Scientist: The target is bacterial small ribosomal subunit protein uS11: MTDKAQKSKLGKVYISASFNNTLVTVTNDKGDAISWGSSGSVGFKGTRKSTPFAATTAVEKVIKKAKENGVEEVEIYVKGPGPGRDAALRAIRASGVRISQIADVTPMPHNGPRPKKKRRV

The starting nanobody is: QVQLVESGGGMVQPGGSLRLSCAASGFSIRYALLSWVRRAPGKGPEWVSTIGWPRNTTNYADSVKGRFTISRDNAKNTLYLQMNSLKPEDTALYYCAAYEIALMEIHWGQGTQVTVSS

Structure prediction before any mutation:
Amino acid sequence: MTDKAQKSKLGKVYISASFNNTLVTVTNDKGDAISWGSSGSVGFKGTRKSTPFAATTAVEKVIKKAKENGVEEVEIYVKGPGPGRDAALRAIRASGVRISQIADVTPMPHNGPRPKKKRRV
Amino acid sequence: QVQLVESGGGMVQPGGSLRLSCAASGFSIRYALLSWVRRAPGKGPEWVSTIGWPRNTTNYADSVKGRFTISRDNAKNTLYLQMNSLKPEDTALYYCAAYEIALMEIHWGQGTQVTVSS
């Protein structure tokens, strides 16, 4: 029996684009993971070839699954300058989902003085 | 500090079974995508399996489907990989990885060795 996420027209797409991998994750508006994939050979499904084409392919699969789960509109969060960044964004646009915003979430100091250490959970 | 520690590796005959564990500390796995990745001798890393949350949706590499089962226990903050019907080509160093989606951060363990041979 598969887990069933509550279906939602609104989703969030997280793109982590490093030089060696483009990791794409879709959540519903409550943050539950719906689908994910990657273009590289590290971490979360992919090939050894981390190319713009591989990133496009990864997005197509991930978004198809998200659409099967009712997603029609997404906010996109992108981190990193990797070669799959623009290809992933273009593939999302081509998928037919609406894009309500795109945000670069490169880590920044929280309000006020800039912390010297990376944030940990 | 954030840490992932794998255990449960070892030597096993072809056709045998092993269960790997990955204990997390310094963060909760409840809100993370969790993966197993393996590195065979002389090869690059190969993705094995991922489990999501809260629905525990799973994906597997074609090479392990039907033989391996990924699971998690959020109360124990631990990820598991049950490996059945092991083959010599499953011999590898197995790593767990945790992707904290909202932080877009990936944490890696040091790996546990699995050797499948007579």
């Amino acid at each position: 029996m598969t887990d069933k996420a509550q279906k939602s027209k609104l989703g969030k797409v997280y793109i982590s684009a490093s030089f060696n991998n483009t990791l794409v994750t879709v959540t519903n508006d409550k943050g539950d993971a719906i689908s994910w994939g990657s273009s590289g050979s590290v971490g979360f499904k992919g090939t050894r070839k981390s190319t713009p084409f591989a990133a496009t392919t990864a997005v197509e699969k991930v978004i198809k699954k998200a659409k099967e789960n009712g997603v029609e509109e997404v906010e996109i969060y992108v981190k990193g300058p990797g070669p799959g960044r623009d290809a992933a964004l273009r593939a999302i646009r081509a998928s037919g989902v609406r894009i309500s915003q795109i945000a670069d979430v490169t880590p920044m100091p929280h309000n006020g003085p800039r912390p010297k250490k990376k944030r940990r959970v | 500090q954030v840490q992932l520690v794998e255990s449960g590796g070892g030597m096993v005959q072809p056709g045998g079974s092993l269960r790997l564990s990955c204990a997390a500390s310094g963060f909760s796995i409840r809100y993370a995508l969790l993966s197993w990745v393996r590195r065979a001798p002389g090869k690059g890393p190969e993705w094995v399996s991922t489990i999501g949350w809260p629905r525990n949706t799973t994906n597997y590499a074609d090479s392990v489907k039907g033989r391996f089962t990924i699971s998690r226990d959020n109360a124990k903050n631990t990820l598991y990989l049950q490996m059945n019907s092991l083959k010599p080509e499953d011999t590898a160093l197995y790593y767990c990885a945790a992707y904290e989606i909202a932080l877009m951060e990936i944490h890696w363990g040091q790996g546990t060795q699995v050797t499948v041979s007579s």

Where do they meet?

Colleague: The nanobody covers target strands bearing Y14, L23, W36 and K79, and target loops around D32 and F44. Numbering is sequential along each chain, not by antibody convention. All structures and binding effects here are computed and would need experimental confirmation.

Scientist: Binder S35 hydrogen-bonds to target G43's backbone and touches target F44; binder N59 grazes target W36. Would S35T + N59D, written S35->T + N59->D, outcompete the start?

Colleague: Plausibly not; they look evenly matched, so the start remains the current lead. Neither new residue holds a steady contact, and the pose shifts. The lost contacts don't explain the tie.

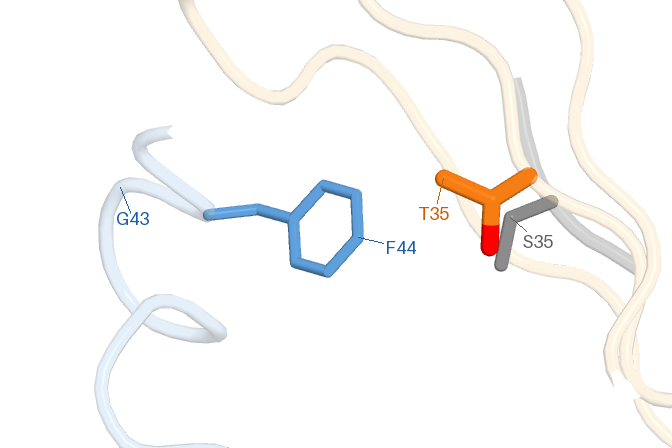
S35->T beside target G43 and F44, with the old side chain gray, the new orange and target residues blue. Only one of the repeated predictions is pictured each time, with dashes for its possible hydrogen bonds; the description keeps to bonds found in a majority of the models.

Scientist: Binder L33 rests against target W36 and F44, and binder I101 against target Y14 and T25. Does L33->V + I101->Y hurt or help?

Colleague: It hurts predicted binding badly, leaving no reliable pose. Valine may fall short of the aromatic rings, or tyrosine may crowd the strands.

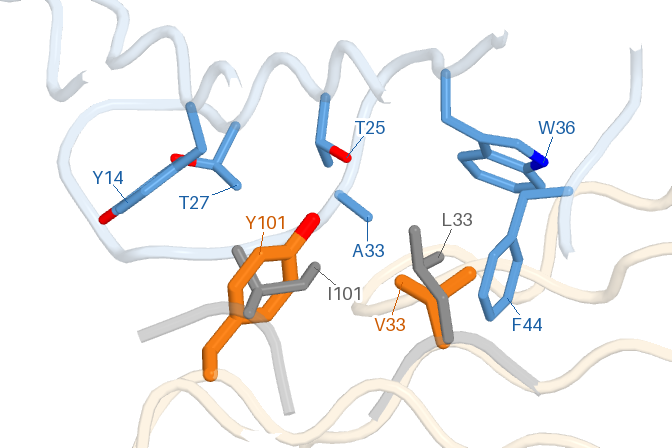
L33->V + I101->Y overlaid on the earlier pose, near target Y14, T25, W36 and F44.

Scientist: Binder P54 touches target D32, while binder N56 has no steady partner. How does P54->L + N56->D fare?

Colleague: Modelled binding is impaired and the pose uncertain. Losing proline could loosen CDR2, or aspartate could repel nearby acidic target residues.

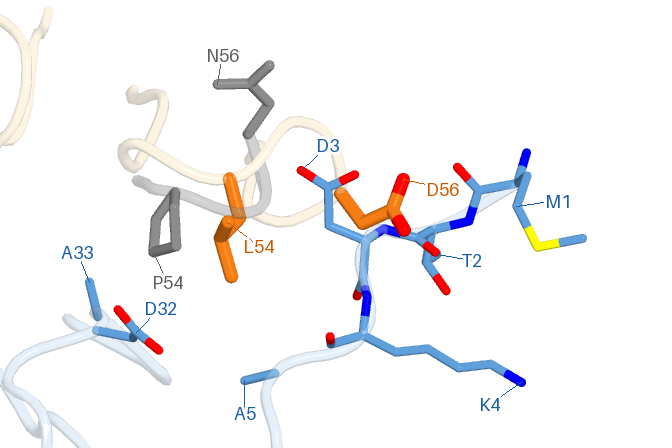
P54->L + N56->D overlaid on the earlier pose, near target D3, K4 and D32.

Scientist: Binder L34 brushes target F44, and binder Y99 lies against target L23 and F44. What does L34->F + Y99->I do to affinity?

Colleague: It lowers predicted affinity, with no clear pose. Isoleucine may cover that hydrophobic patch less well than a ring.

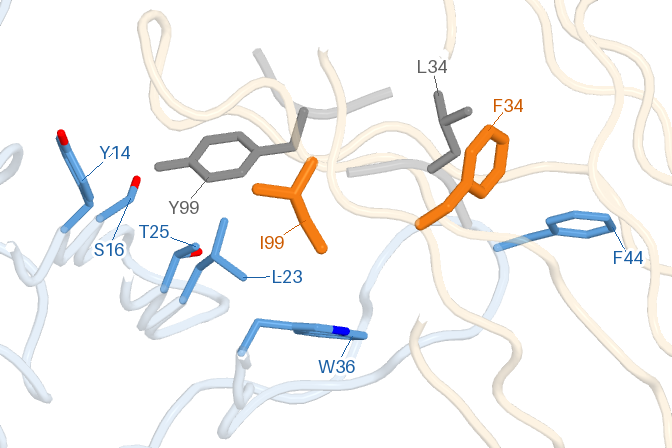
L34->F + Y99->I near target L23, W36 and F44.

Scientist: Binder S35 bonds to target G43, and binder A97 skims target F44. Would S35->D + A97->V beat the current lead?

Colleague: No, plausibly it would lose. Its placement is uncertain; burying a charge beside target F44 may be costly.

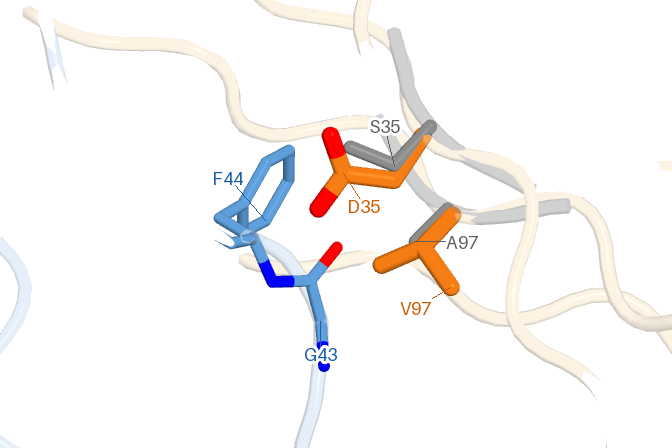
S35->D + A97->V overlaid on the earlier pose, beside target G43 and F44.

Scientist: Does N59->G + Y99->R help or hurt, given the asparagine's light touch on target W36 and the tyrosine's contact with target L23 and F44?

Colleague: It is predicted to hurt greatly, and no dependable pose emerges. Charged arginine probably suits that greasy patch poorly.

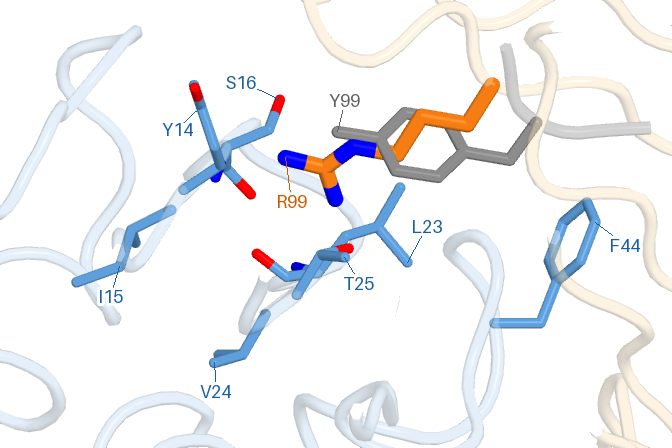
Y99->R near target S16, L23 and F44.

Scientist: Binder G52 grazes target W36, and binder I106 touches target F44. How would you characterise G52->Y + I106->F?

Colleague: Predicted binding improves, making this the current lead. In a shifted pose, binder Y52 meets target A33, I34 and W36 and hydrogen-bonds to I34's backbone, while binder F106 meets target L23. Either ring might outweigh the loss of binder S35's hydrogen bond.

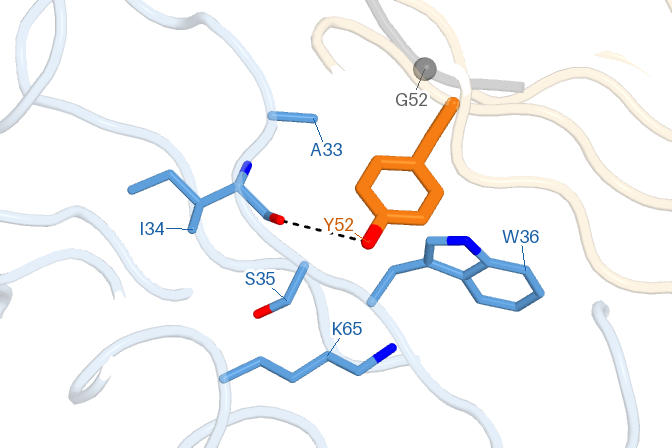
G52->Y beside target A33, I34 and W36.

Scientist: Binder L34 now has no steady contact, while binder Y52 has those you describe. What does L34->M + Y52->G do to affinity?

Colleague: It raises computed affinity, and this variant becomes the current lead. Binder M34 has no steady partner and the glycine only skims target W36, although binder L33 gains target L23 and binder R55 bonds to target N69. The tyrosine appears dispensable; methionine might help through the nanobody's internal packing.

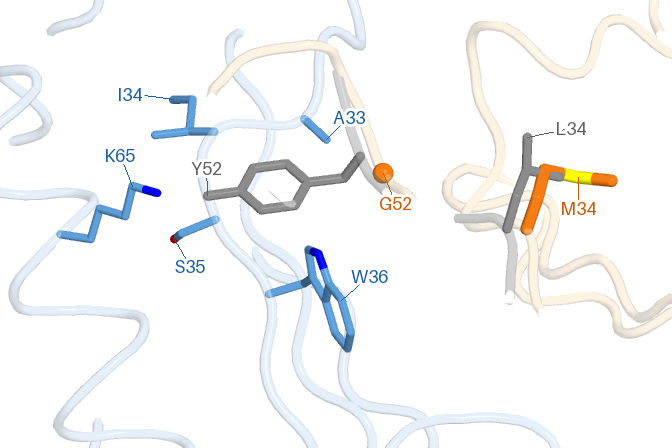
L34->M + Y52->G with target A33, I34 and W36.

Scientist: Binder R30 forms a salt bridge with target D32, and binder F106 now covers target S16, L23 and F44. Would R30->L + F106->W outcompete the current lead?

Colleague: No, it would be expected to lose. The pose shifts, the salt bridge disappears, and tryptophan only brushes target L23 and G43, perhaps being too bulky to settle.

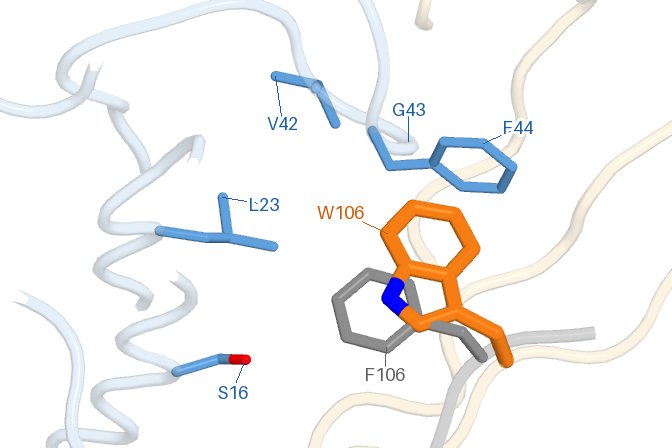
F106->W near target S16, L23, G43 and F44.

Scientist: Binder T50 touches target W36, and binder Y99 spans target S16, L23 and F44. Does T50->M + Y99->V hurt or help?

Colleague: It hurts severely in the prediction, with no trustworthy pose. Valine may leave a gap, or methionine may crowd target W36.

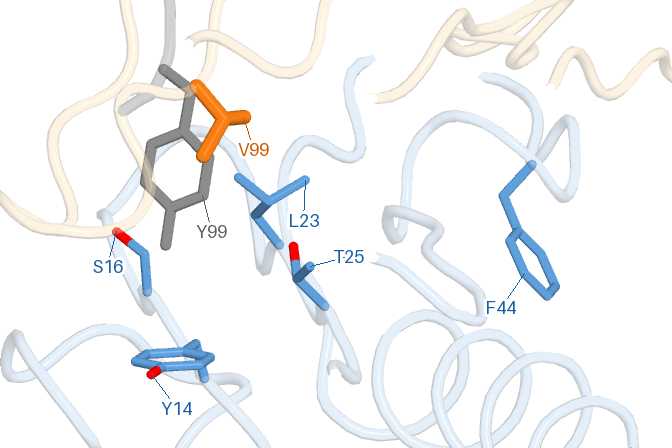
Y99->V near target S16, L23 and F44.

Scientist: Binder R30 pairs with target D32, and binder L33 contacts target L23, W36 and F44. What is the outcome of R30->P + L33->V?

Colleague: Modelled binding is greatly impaired, and the pose unresolved. Proline cannot form the salt bridge and may distort CDR1, while valine has less hydrophobic reach.

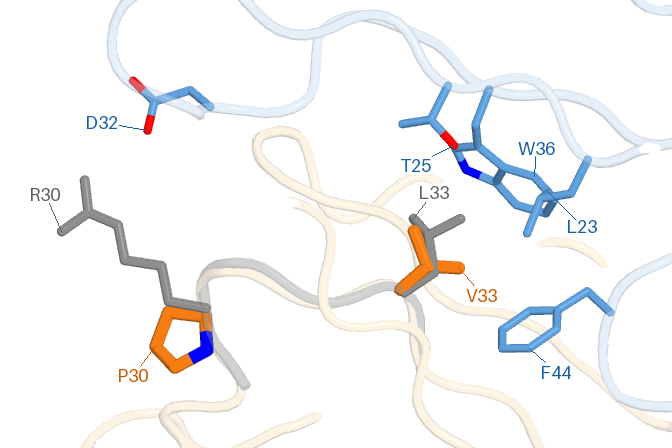
R30->P + L33->V overlaid on the earlier pose, near target L23, D32, W36 and F44.

Scientist: Binder S35 now rests on target F44, and binder T50 on target W36. What happens to affinity with S35->G + T50->L?

Colleague: Predicted affinity falls sharply, without a settled pose. Glycine may leave a hollow, or leucine may not fit threonine's space.

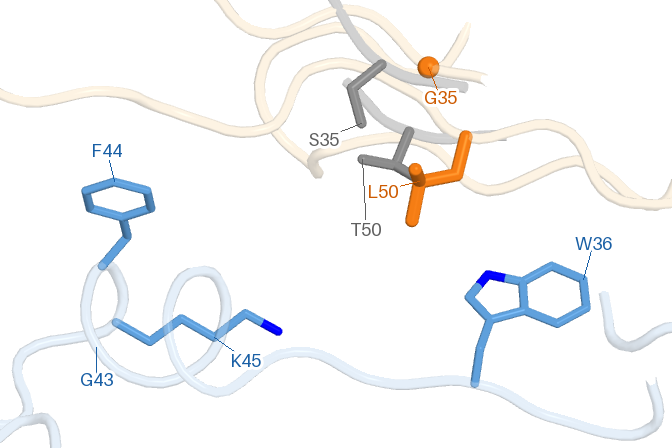
S35->G + T50->L near target W36, G43 and F44.

Scientist: Binder W53 scarcely reaches target D32 and A33, and binder A97 grazes target F44. Would W53->G + A97->L beat the current lead?

Colleague: Yes, by a wide predicted margin, so it takes over. Binder L97 nestles against target G43 and F44, plausibly filling space alanine leaves empty. Binder G53 only brushes target A33 and W36, but shedding tryptophan might contribute too.

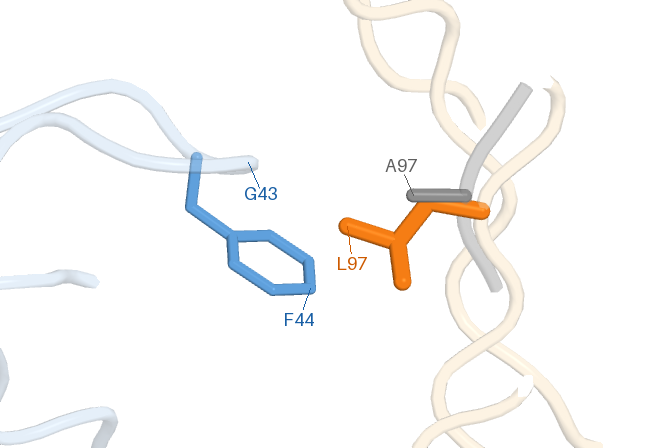
A97->L beside target G43 and F44.

Scientist: With that glycine lightly engaged and binder Y99 on target S16, L23 and F44, does G53->I + Y99->L help or hurt?

Colleague: It hurts computed binding greatly, giving no reliable pose. Leucine may lack the ring's flat surface, or isoleucine may strain CDR2.

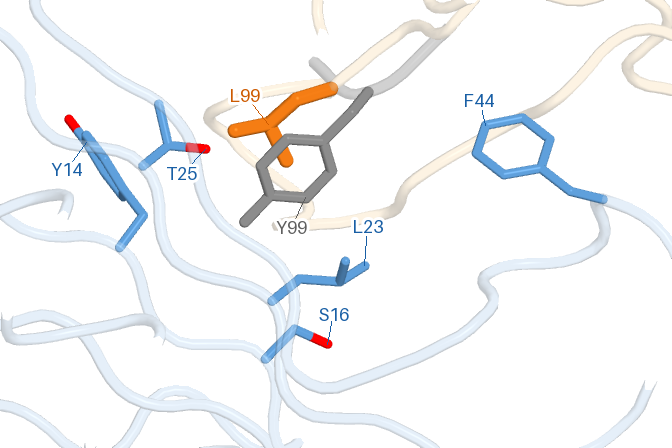
Y99->L near target S16, L23 and F44.

Scientist: Binder L97 sits on target G43 and F44, beside binder Y99 on its patch. How does L97->F + Y99->W fare?

Colleague: Predicted binding is impaired. Both positions keep their partners, but binder P45 loses target V42 and binder F106 loses target F44. The larger rings may displace their neighbours.

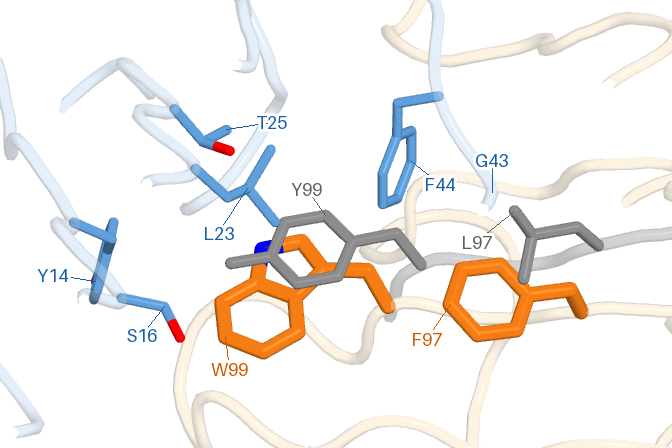
L97->F + Y99->W near target S16, L23, G43 and F44.

Scientist: Binder P54 touches target D32, and binder I101 lies across target Y14, T25 and T27. What does P54->M + I101->W do to affinity?

Colleague: It lowers expected affinity. Both keep those partners and add hydrogen bonds to the target backbone, methionine at A33 and tryptophan at G31. However, binder L33, S35 and P45 lose interactions with target F44, G43 and V42 respectively, so gains at one edge may cost grip on that loop.

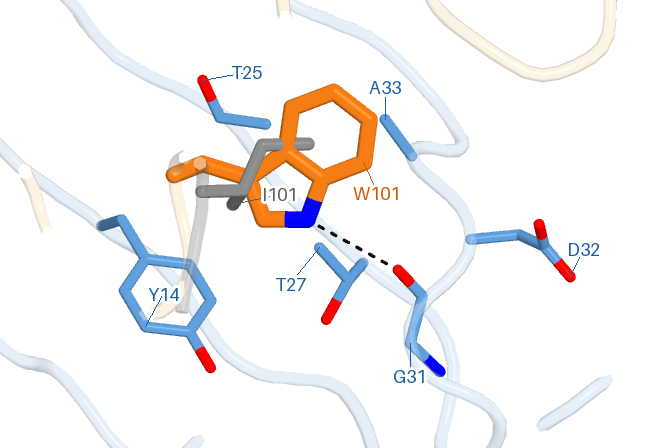
I101->W near target Y14, T25, T27 and G31.

Scientist: Binder G53 skims target A33 and W36, and binder Y99 covers target S16, L23 and F44. Would G53->L + Y99->L outcompete the current lead?

Colleague: No, plausibly it would lose heavily. No pose is convincing; the missing ring or added bulk in CDR2 could be responsible.

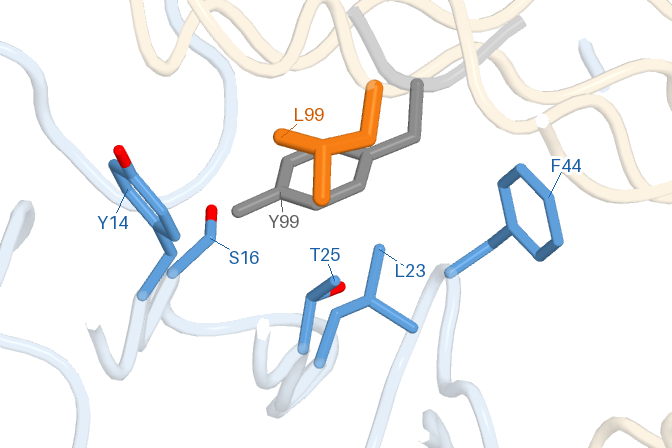
Y99->L with target Y14, S16, L23 and F44.

Scientist: Which design is best overall?

Colleague: The one carrying L34->M + W53->G + A97->L + I106->F, predicted to bind far better than the start, with a confidently modelled interface: QVQLVESGGGMVQPGGSLRLSCAASGFSIRYALMSWVRRAPGKGPEWVSTIGGPRNTTNYADSVKGRFTISRDNAKNTLYLQMNSLKPEDTALYYCLAYEIALMEFHWGQGTQVTVSS

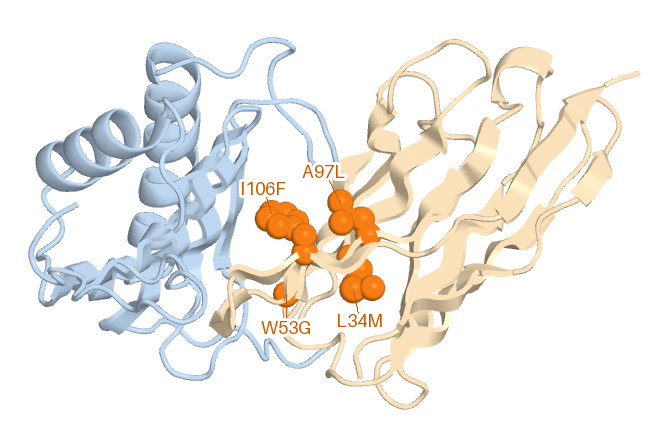
The final complex, with the target pale blue, the binder pale orange and side chains differing from the start as orange spheres.

Scientist: What does this target want from a binder?

Colleague: The predictions favor snug hydrophobic cover around target F44 and L23, supplied by aliphatic binder L33 and L97 and aromatic binder Y99 and F106. Framework V37, P45, W47 and W108 cradle the target loop from V42 to K45, where small, polar binder S35 adds a hydrogen bond. Hydrophobic binder I101 and M104 cover the strands, compact binder T50 meets target W36, and positive binder R30 pairs with target D32.

They disfavor variants that replace binder Y99, shorten binder L33, enlarge binder T50, remove binder R30's charge or put tryptophan at binder positions 101 or 106. Because the substitutions come in pairs, each individual preference remains an inference.